Student: A tyrosine flanked by a tryptophan marks this site on the HicB family antitoxin of a Segatella type II toxin-antitoxin system.

The target is: MMEKIIVDVAWCDRNYGGSLGSNVPGAVVFTAPTLEALQKEAKESLEFHIEGLMENGEDVPEWLKNGDYEFEYNIIR

The starting nanobody is: EVQLVESGGGVVQPGGSLRLSCAASGFTLGPYHQYWYRQAAGIERELIASIQRDDLILYVKSVKGRFTISRDNSENTMYLQMNSLRAEDTGLYYCATGPEAGFDEGSAEHWGQGTLVTVSS

Predicted complex (target, then binder):
């Protein structure tokens, strides 16, 4: 079963900015110059964040640890 | 000659469905980012959905879950399936394509003429 992680995407001056939805514990934000790169940044930022949560002894949902998710992208202005 | 031609607009009751088509001629859609915009009376045209050339799909929150963007490269046509229509969805719907990054209208190079959708009881 795949969880859906919402990525809110805005275009600002010279970059896309992204942020992850509330079903991910904590705040994860990132930027990239293209949407292709933003997809990569979303994945890498989330993976780094999960490692940090686990290192701090925080509870992390099993589906996040297992990678049982896919991203869905929203346009925000 | 490069053209985008929208069709499928009409009058529908709230809660109804419509499927918009955007047929391209004179160029191939696949290499371009593809967009649907809408414009209500007296308001600036707004981006509502995109399918990028790498198949990334994005929506604004107000249509997510109700509208589905898609394309059929073999038919050189893109589509917008609109379900659970509301009065606030009334407007002129445009398809657009462009090679550039960004959500600005300037990112779009080619535009259709628009197809009117009216949601009223």
């Amino acid at each position: 079963m795949m969880e859906k992680i919402i990525v809110d995407v805005a275009w600002c001056d010279r970059n896309y900015g992204g942020s992850l939805g509330s079903n991910v514990p904590g705040a994860v934000v990132f930027t990239a110059p293209t949407l292709e790169a933003l997809q990569k940044e979303a994945k890498e930022s989330l993976e780094f964040h999960i490692e940090g949560l686990m290192e701090n002894g925080e509870d992390v949902p099993e589906w996040l640890k297992n990678g049982d998710y896919e991203f869905e992208y929203n346009i925000i202005r | 000659e490069v053209q985008l031609v929208e069709s499928g607009g009409g009058v529908v009751q709230p809660g109804g469905s419509l499927r918009l088509s955007c047929a391209a001629s004179g160029f191939t859609l696949g290499p371009y980012h593809q967009y649907w915009y809408r414009q209500a009376a007296g308001i600036e045209r707004e981006l509502i959905a995109s399918i990028q050339r790498d198949d990334l799909i994005l929506y604004v929150k107000s249509v997510k879950g109700r509208f589905t963007i898609s394309r059929d490269n073999s038919e050189n046509t893109m589509y917008l399936q609109m379900n659970s229509l509301r009065a606030e969805d009334t407007g002129l719907y445009y398809c657009a394509t462009g090679p550039e990054a960004g959500f600005d209208e300037g990112s779009a190079e080619h535009w259709g003429q628009g197809t009117l959708v009216t949601v009223s009881s």

How is each mutant judged?

Tutor: Against the template, the best design so far. Structures and outcomes alike are computed predictions, with no assay behind them.

Student: In the binder's CDR3, Ala101 rests against target Tyr16, and the Gly102 backbone hydrogen-bonds to it. What does p.Ala101Gly + p.Gly102Asp do?

Tutor: The predicted effect is negative, and no reliable pose emerges. Losing the methyl group or crowding position 102 could be responsible.

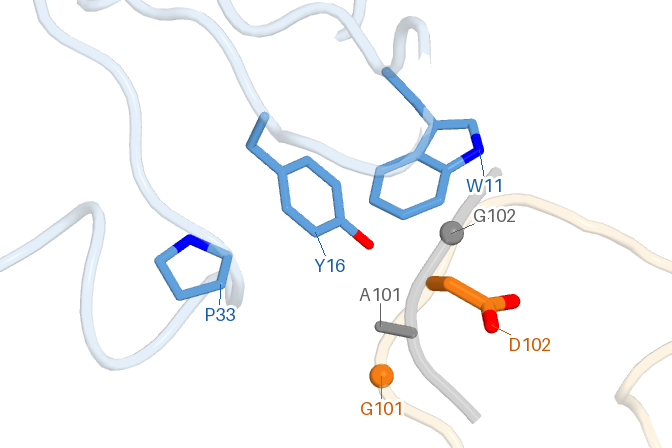
p.Ala101Gly + p.Gly102Asp near target Trp11 and Tyr16, with old side chains gray, new ones orange and target residues blue. Throughout, dashed lines are the polar contacts of just the one model drawn; some don't hold up in repeat predictions, and the text doesn't count them.

Student: In CDR2, Asp54 hydrogen-bonds to target Gln39 near the like-charged target Glu36, while Ile57 grazes target Tyr73. And p.Asp54Ser + p.Ile57Tyr?

Tutor: It underperforms in silico, with uncertain placement. Any relief of repulsion may be outweighed by a lost hydrogen bond or tyrosine's bulk.

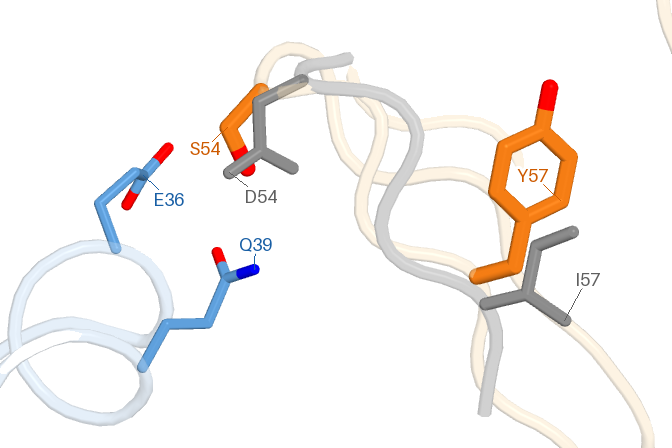
p.Asp54Ser + p.Ile57Tyr with target Glu36 and Gln39.

Student: Back at the pair touching target Tyr16, what about p.Ala101Asp + p.Gly102Ser?

Tutor: That is predicted to be beneficial and becomes the template. Asp101 hydrogen-bonds to target Tyr16 and the target Leu35 backbone, packing against both residues and target Thr34. Ser102 keeps the backbone bond and meets target Trp11. The carboxylate probably anchors the loop by accepting hydrogen bonds, though neither mutation is tested alone.

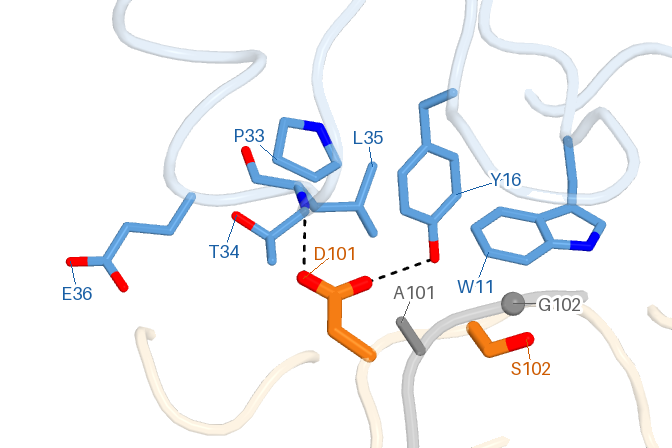
p.Ala101Asp + p.Gly102Ser with target Trp11, Tyr16, Thr34 and Leu35.

Student: Beside that network, binder Phe103 nestles among target Val9, Trp11, Tyr16, Leu35 and Ile75. How does p.Asp101Gly + p.Phe103Pro fare?

Tutor: It is predicted to destabilize the complex greatly, leaving no dependable pose. Removing both carboxylate and aromatic ring plausibly strips CDR3 of its grip.

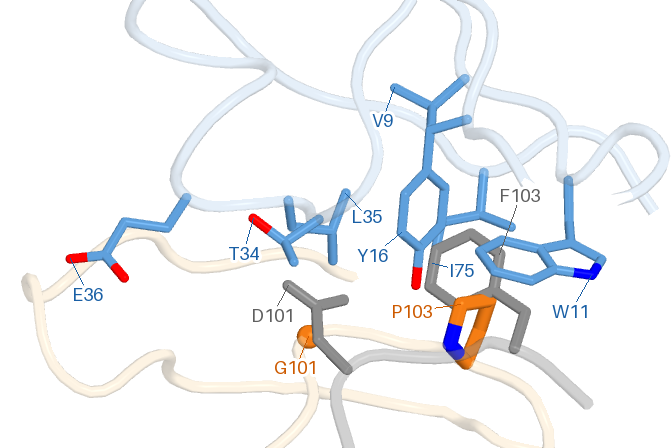
p.Asp101Gly + p.Phe103Pro with target Trp11, Tyr16 and Leu35.

Student: Tyr59 in CDR2 shares a backbone-to-backbone hydrogen bond with target Ile75. What of p.Tyr59Trp + p.Asp101Tyr, which also replaces the aspartate by target Tyr16?

Tutor: The predicted effect is strongly negative, and the contacts are unresolved. A large ring may not fit the aspartate's polar niche.

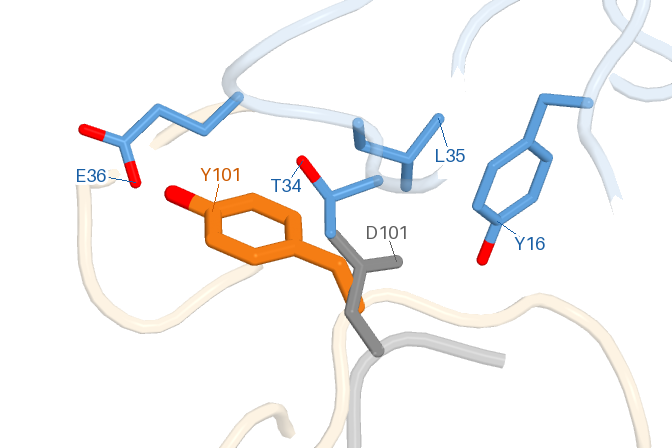
p.Asp101Tyr laid onto the template's pose, near target Tyr16 and Thr34.

Student: Leu56 in CDR2 lies against target Leu35, Gln39 and Tyr73, and binder Ser102 against target Trp11. And p.Leu56Gly + p.Ser102Met?

Tutor: It underperforms badly in silico and finds no settled position. Glycine presumably gives up hydrophobic packing, while methionine may crowd CDR3.

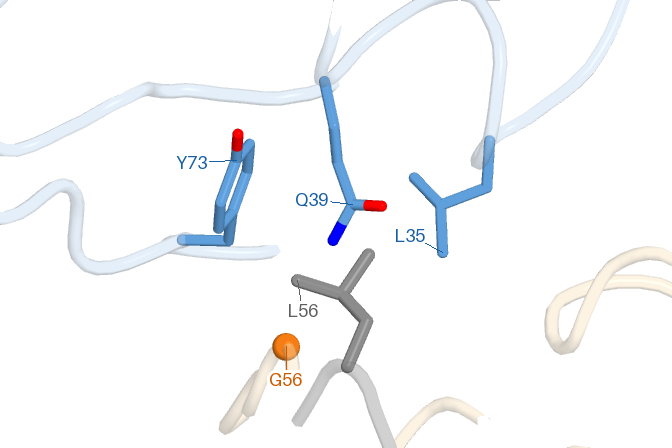
p.Leu56Gly with target Leu35, Gln39 and Tyr73.

Student: Binder Leu56 and Phe103 both touch target Leu35. What happens with p.Leu56Val + p.Phe103Val?

Tutor: It is predicted to be highly deleterious. The pose is uncertain, but valine, although hydrophobic, may be too short to reach the same surfaces.

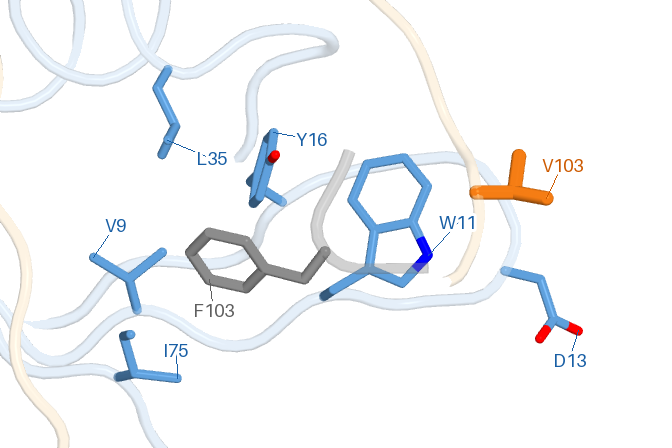
p.Phe103Val laid onto the template's pose, near target Val9, Trp11 and Tyr16.

Student: How about p.Ser102Gln + p.Phe103Pro, where both old residues contact target Trp11 and Tyr16?

Tutor: A large negative effect is predicted, without a trustworthy pose. Proline removes the aromatic surface and restricts the backbone, which could distort the loop.

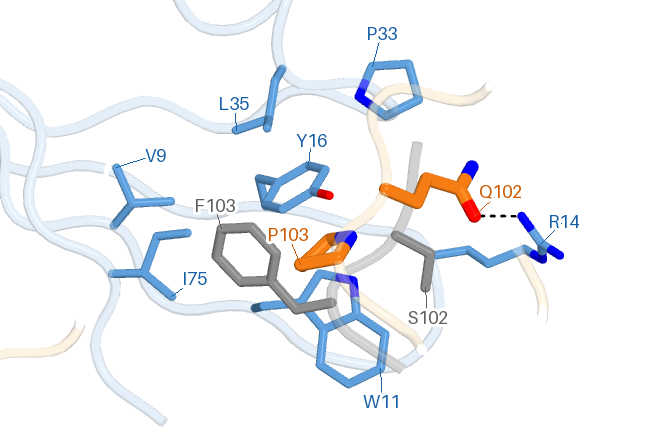
p.Ser102Gln + p.Phe103Pro with target Trp11 and Tyr16.

Student: Binder Tyr59 bonds to target Ile75, and Asp104 in CDR3 only brushes target Trp11. What follows from p.Tyr59Val + p.Asp104Trp?

Tutor: The pair is predicted to destabilize the complex severely, and no clear arrangement remains. The old contacts don't explain this, since valine can make the same backbone bond.

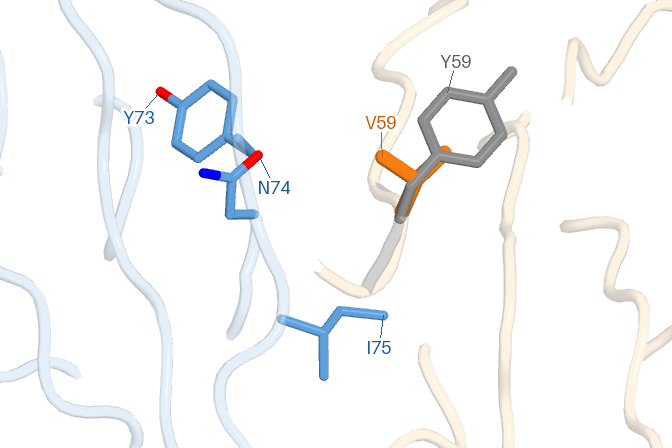
p.Tyr59Val with target Tyr73, Asn74 and Ile75.

Student: And p.Phe103Tyr + p.Asp104Phe, changing the packed ring and its neighbor by target Trp11?

Tutor: It underperforms by a wide margin in silico, with no reliable geometry. Burying a hydroxyl among hydrophobic residues may be costly, but Phe104 could equally be responsible.

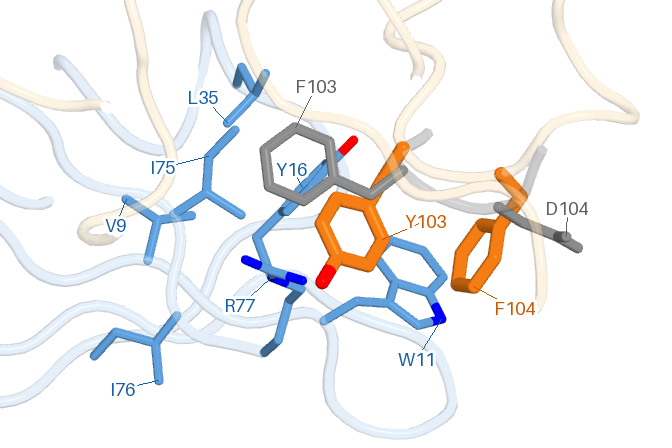
p.Phe103Tyr + p.Asp104Phe with target Val9, Trp11 and Ile75.

Student: Leu58 in CDR2 contacts target Val9, Leu35, Tyr73 and Ile75, while binder Asp101 bonds to target Tyr16 and Leu35. What about p.Leu58Ile + p.Asp101His?

Tutor: The prediction is strongly deleterious, and placement is unclear. Isoleucine branches nearer the backbone and may fit poorly, while histidine probably cannot reproduce the carboxylate's bonds.

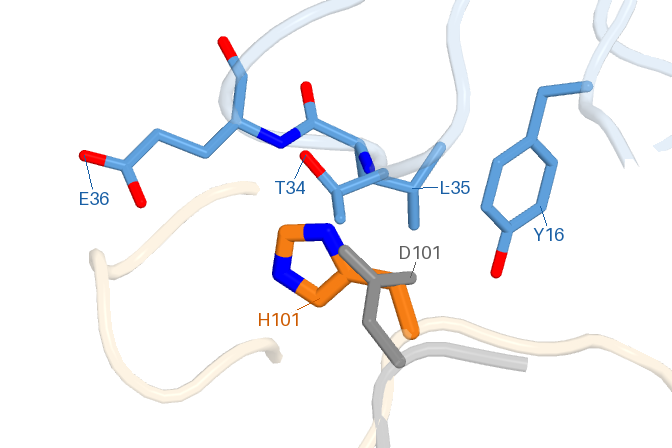
p.Asp101His laid onto the template's pose, near target Tyr16 and Leu35.

Student: Gln52 in CDR2 leans on target Leu35, and Pro99 in CDR3 has no consistent target contact. What does p.Gln52Met + p.Pro99Leu give?

Tutor: It outperforms the template in silico and replaces it. Met52 still meets target Leu35, and binder Asp104 settles against target Trp11. However, binder Asp101 loses its backbone bond to target Tyr16, and binder Phe103 leaves target Val9. Methionine may suit the nonpolar neighbor, or removing proline may relax CDR3; the contacts don't decide.

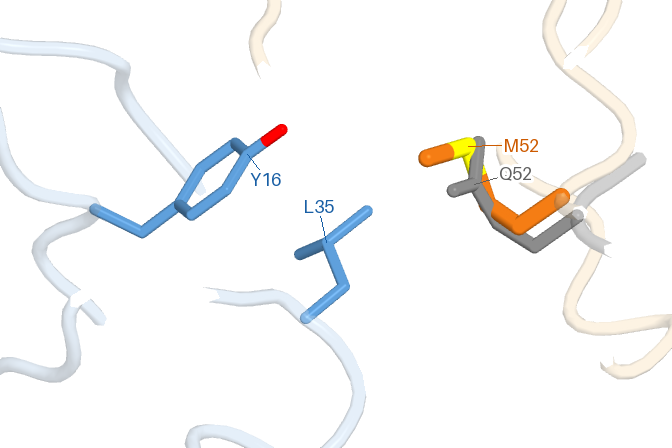
p.Gln52Met with target Tyr16 and Leu35.

Student: Ser50 in CDR2 skims target Ile75, and binder Ser102 touches target Trp11 and Tyr16. And p.Ser50Thr + p.Ser102Arg?

Tutor: Its predicted effect is sharply negative. Both positions keep their contacts, and binder Lys61 even gains a salt bridge to target Asp8, although binder Asp104 loses its packing against target Trp11. These shifts don't readily explain so large a drop.

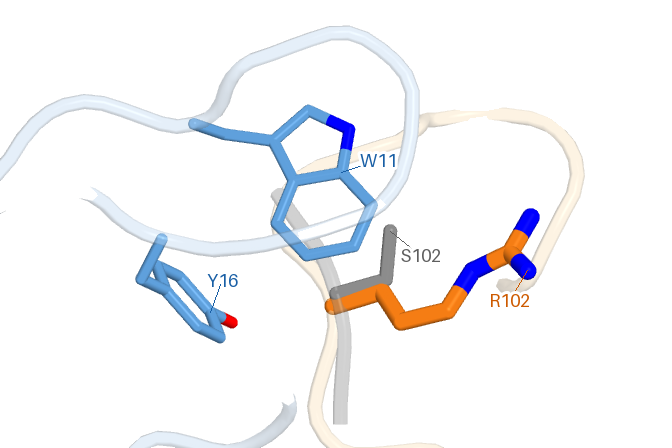
p.Ser102Arg with target Trp11 and Tyr16.

Student: Arg53 in CDR2 lacks a steady partner, whereas binder Phe103 contacts target Trp11, Tyr16, Leu35 and Ile75. How does p.Arg53Lys + p.Phe103Leu do?

Tutor: It is predicted to be deleterious. Leu103 reaches only target Tyr16, suggesting that the ring is needed to span this patch, though Lys53 may contribute.

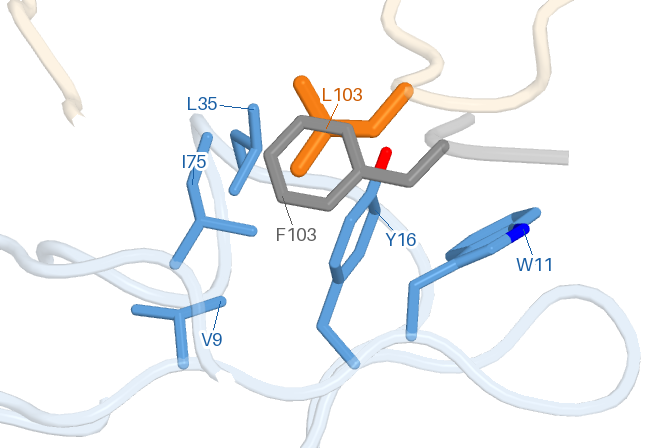
p.Phe103Leu with target Trp11, Tyr16, Leu35 and Ile75.

Student: Binder Asp54 bonds to target Gln39, and binder Leu58 covers the patch around target Val9. What of p.Asp54Lys + p.Leu58Ile?

Tutor: It greatly underperforms in silico, with no credible pose, even though lysine might complement target Glu36. Both mutants carrying Ile58 fare poorly, hinting that leucine's shape matters.

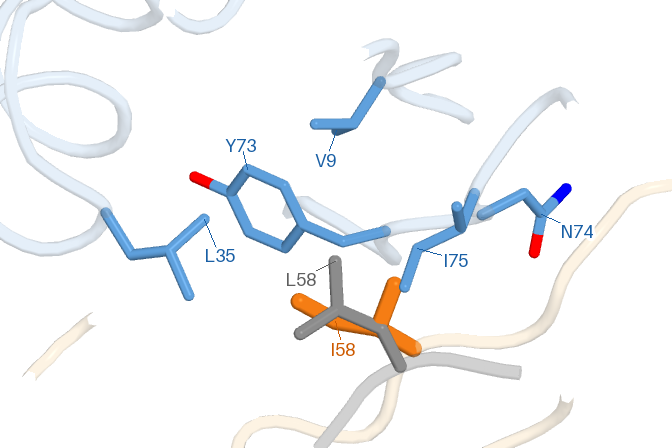
p.Leu58Ile with target Val9, Leu35, Tyr73 and Ile75.

Student: And p.Leu56Tyr + p.Asp101Pro, at two residues that contact target Leu35?

Tutor: This is predicted to destabilize the complex heavily, leaving the interface undefined. Proline cannot supply aspartate's hydrogen bonds, and tyrosine may overfill leucine's space.

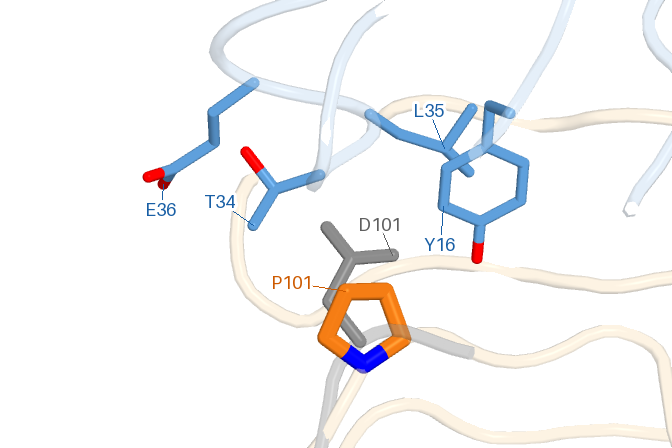
p.Asp101Pro laid onto the template's pose, near target Tyr16, Thr34 and Leu35.

Student: Binder Met52 sits against target Leu35, and binder Ser102 against target Trp11. What about p.Met52Ser + p.Ser102Gly?

Tutor: The predicted effect is positive, making this the template. Ser52 hardly reaches target Leu35, and Gly102 keeps the backbone bond to target Tyr16. Binder Asp101 and Phe103 stop packing against target Leu35 and pick up target Trp11 and Val9, respectively; Phe103 also loses a backbone bond to target Tyr16. Smaller side chains perhaps let CDR3 reseat.

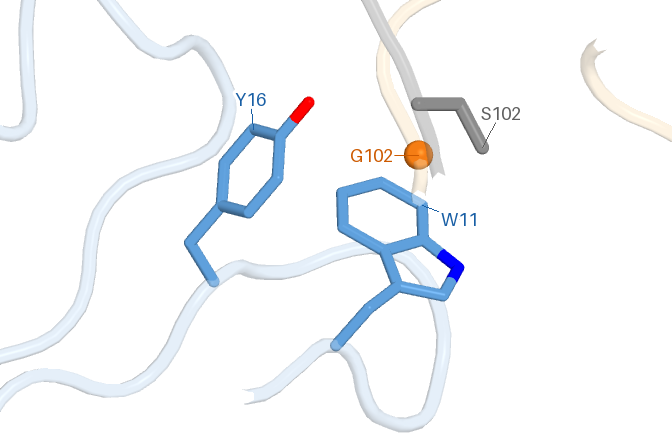
p.Ser102Gly with target Trp11 and Tyr16.

Student: With binder Tyr59 bonded to target Ile75 and binder Asp104 grazing target Trp11, how does p.Tyr59Ile + p.Asp104Tyr fare?

Tutor: It is predicted to be severely deleterious, with no convincing pose. Tyr59 might support the binder's own structure, or an aromatic residue at 104 might disturb CDR3.

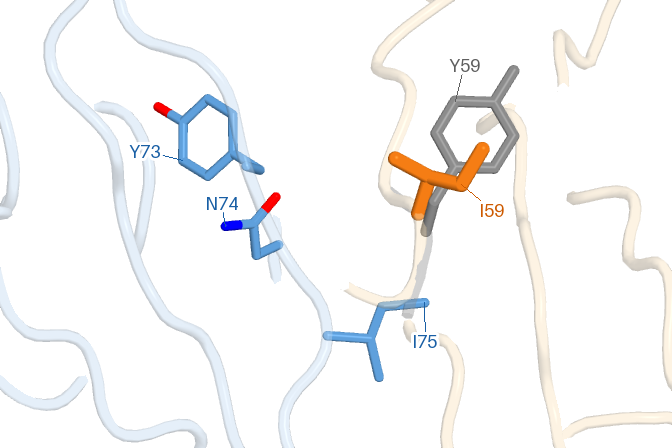
p.Tyr59Ile with target Tyr73, Asn74 and Ile75.

Student: Which design ranks highest overall?

Tutor: The one carrying p.Gln52Ser + p.Pro99Leu + p.Ala101Asp relative to the start, which it far outperforms in silico.

Its sequence is: EVQLVESGGGVVQPGGSLRLSCAASGFTLGPYHQYWYRQAAGIERELIASISRDDLILYVKSVKGRFTISRDNSENTMYLQMNSLRAEDTGLYYCATGLEDGFDEGSAEHWGQGTLVTVSS

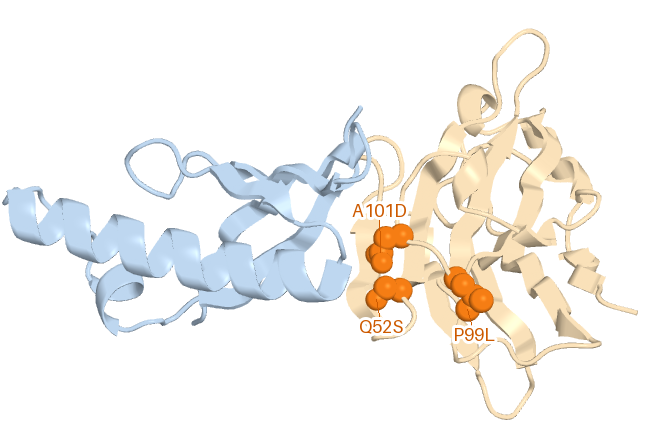
The final complex, with the target pale blue, the binder pale orange and side chains differing from the start as orange spheres.

Student: So what does this target want from a binder?

Tutor: In CDR3, the predictions favor aspartate at 101, hydrogen-bonding to target Tyr16 and the target Leu35 backbone. They favor a small glycine or serine at 102, and phenylalanine at 103, spanning target Val9, Trp11, Tyr16 and Ile75.

In CDR2, they favor leucines at 56 and 58 against the hydrophobic surface around target Tyr73, with binder Tyr59 pairing its backbone with target Ile75. The unvaried framework completes the modelled interface: Leu47 and Val60 cover target Ile75, and Lys64 forms a salt bridge with target Glu72. Binder position 52 can be small.

The predictions disfavor replacing Asp101, Phe103 or either CDR2 leucine, putting anything larger than serine at 102, and adding aromatics at 104. Mutants altering binder Asp54 or Tyr59 also underperform. Because the mutations come in pairs, each single-position preference remains an inference.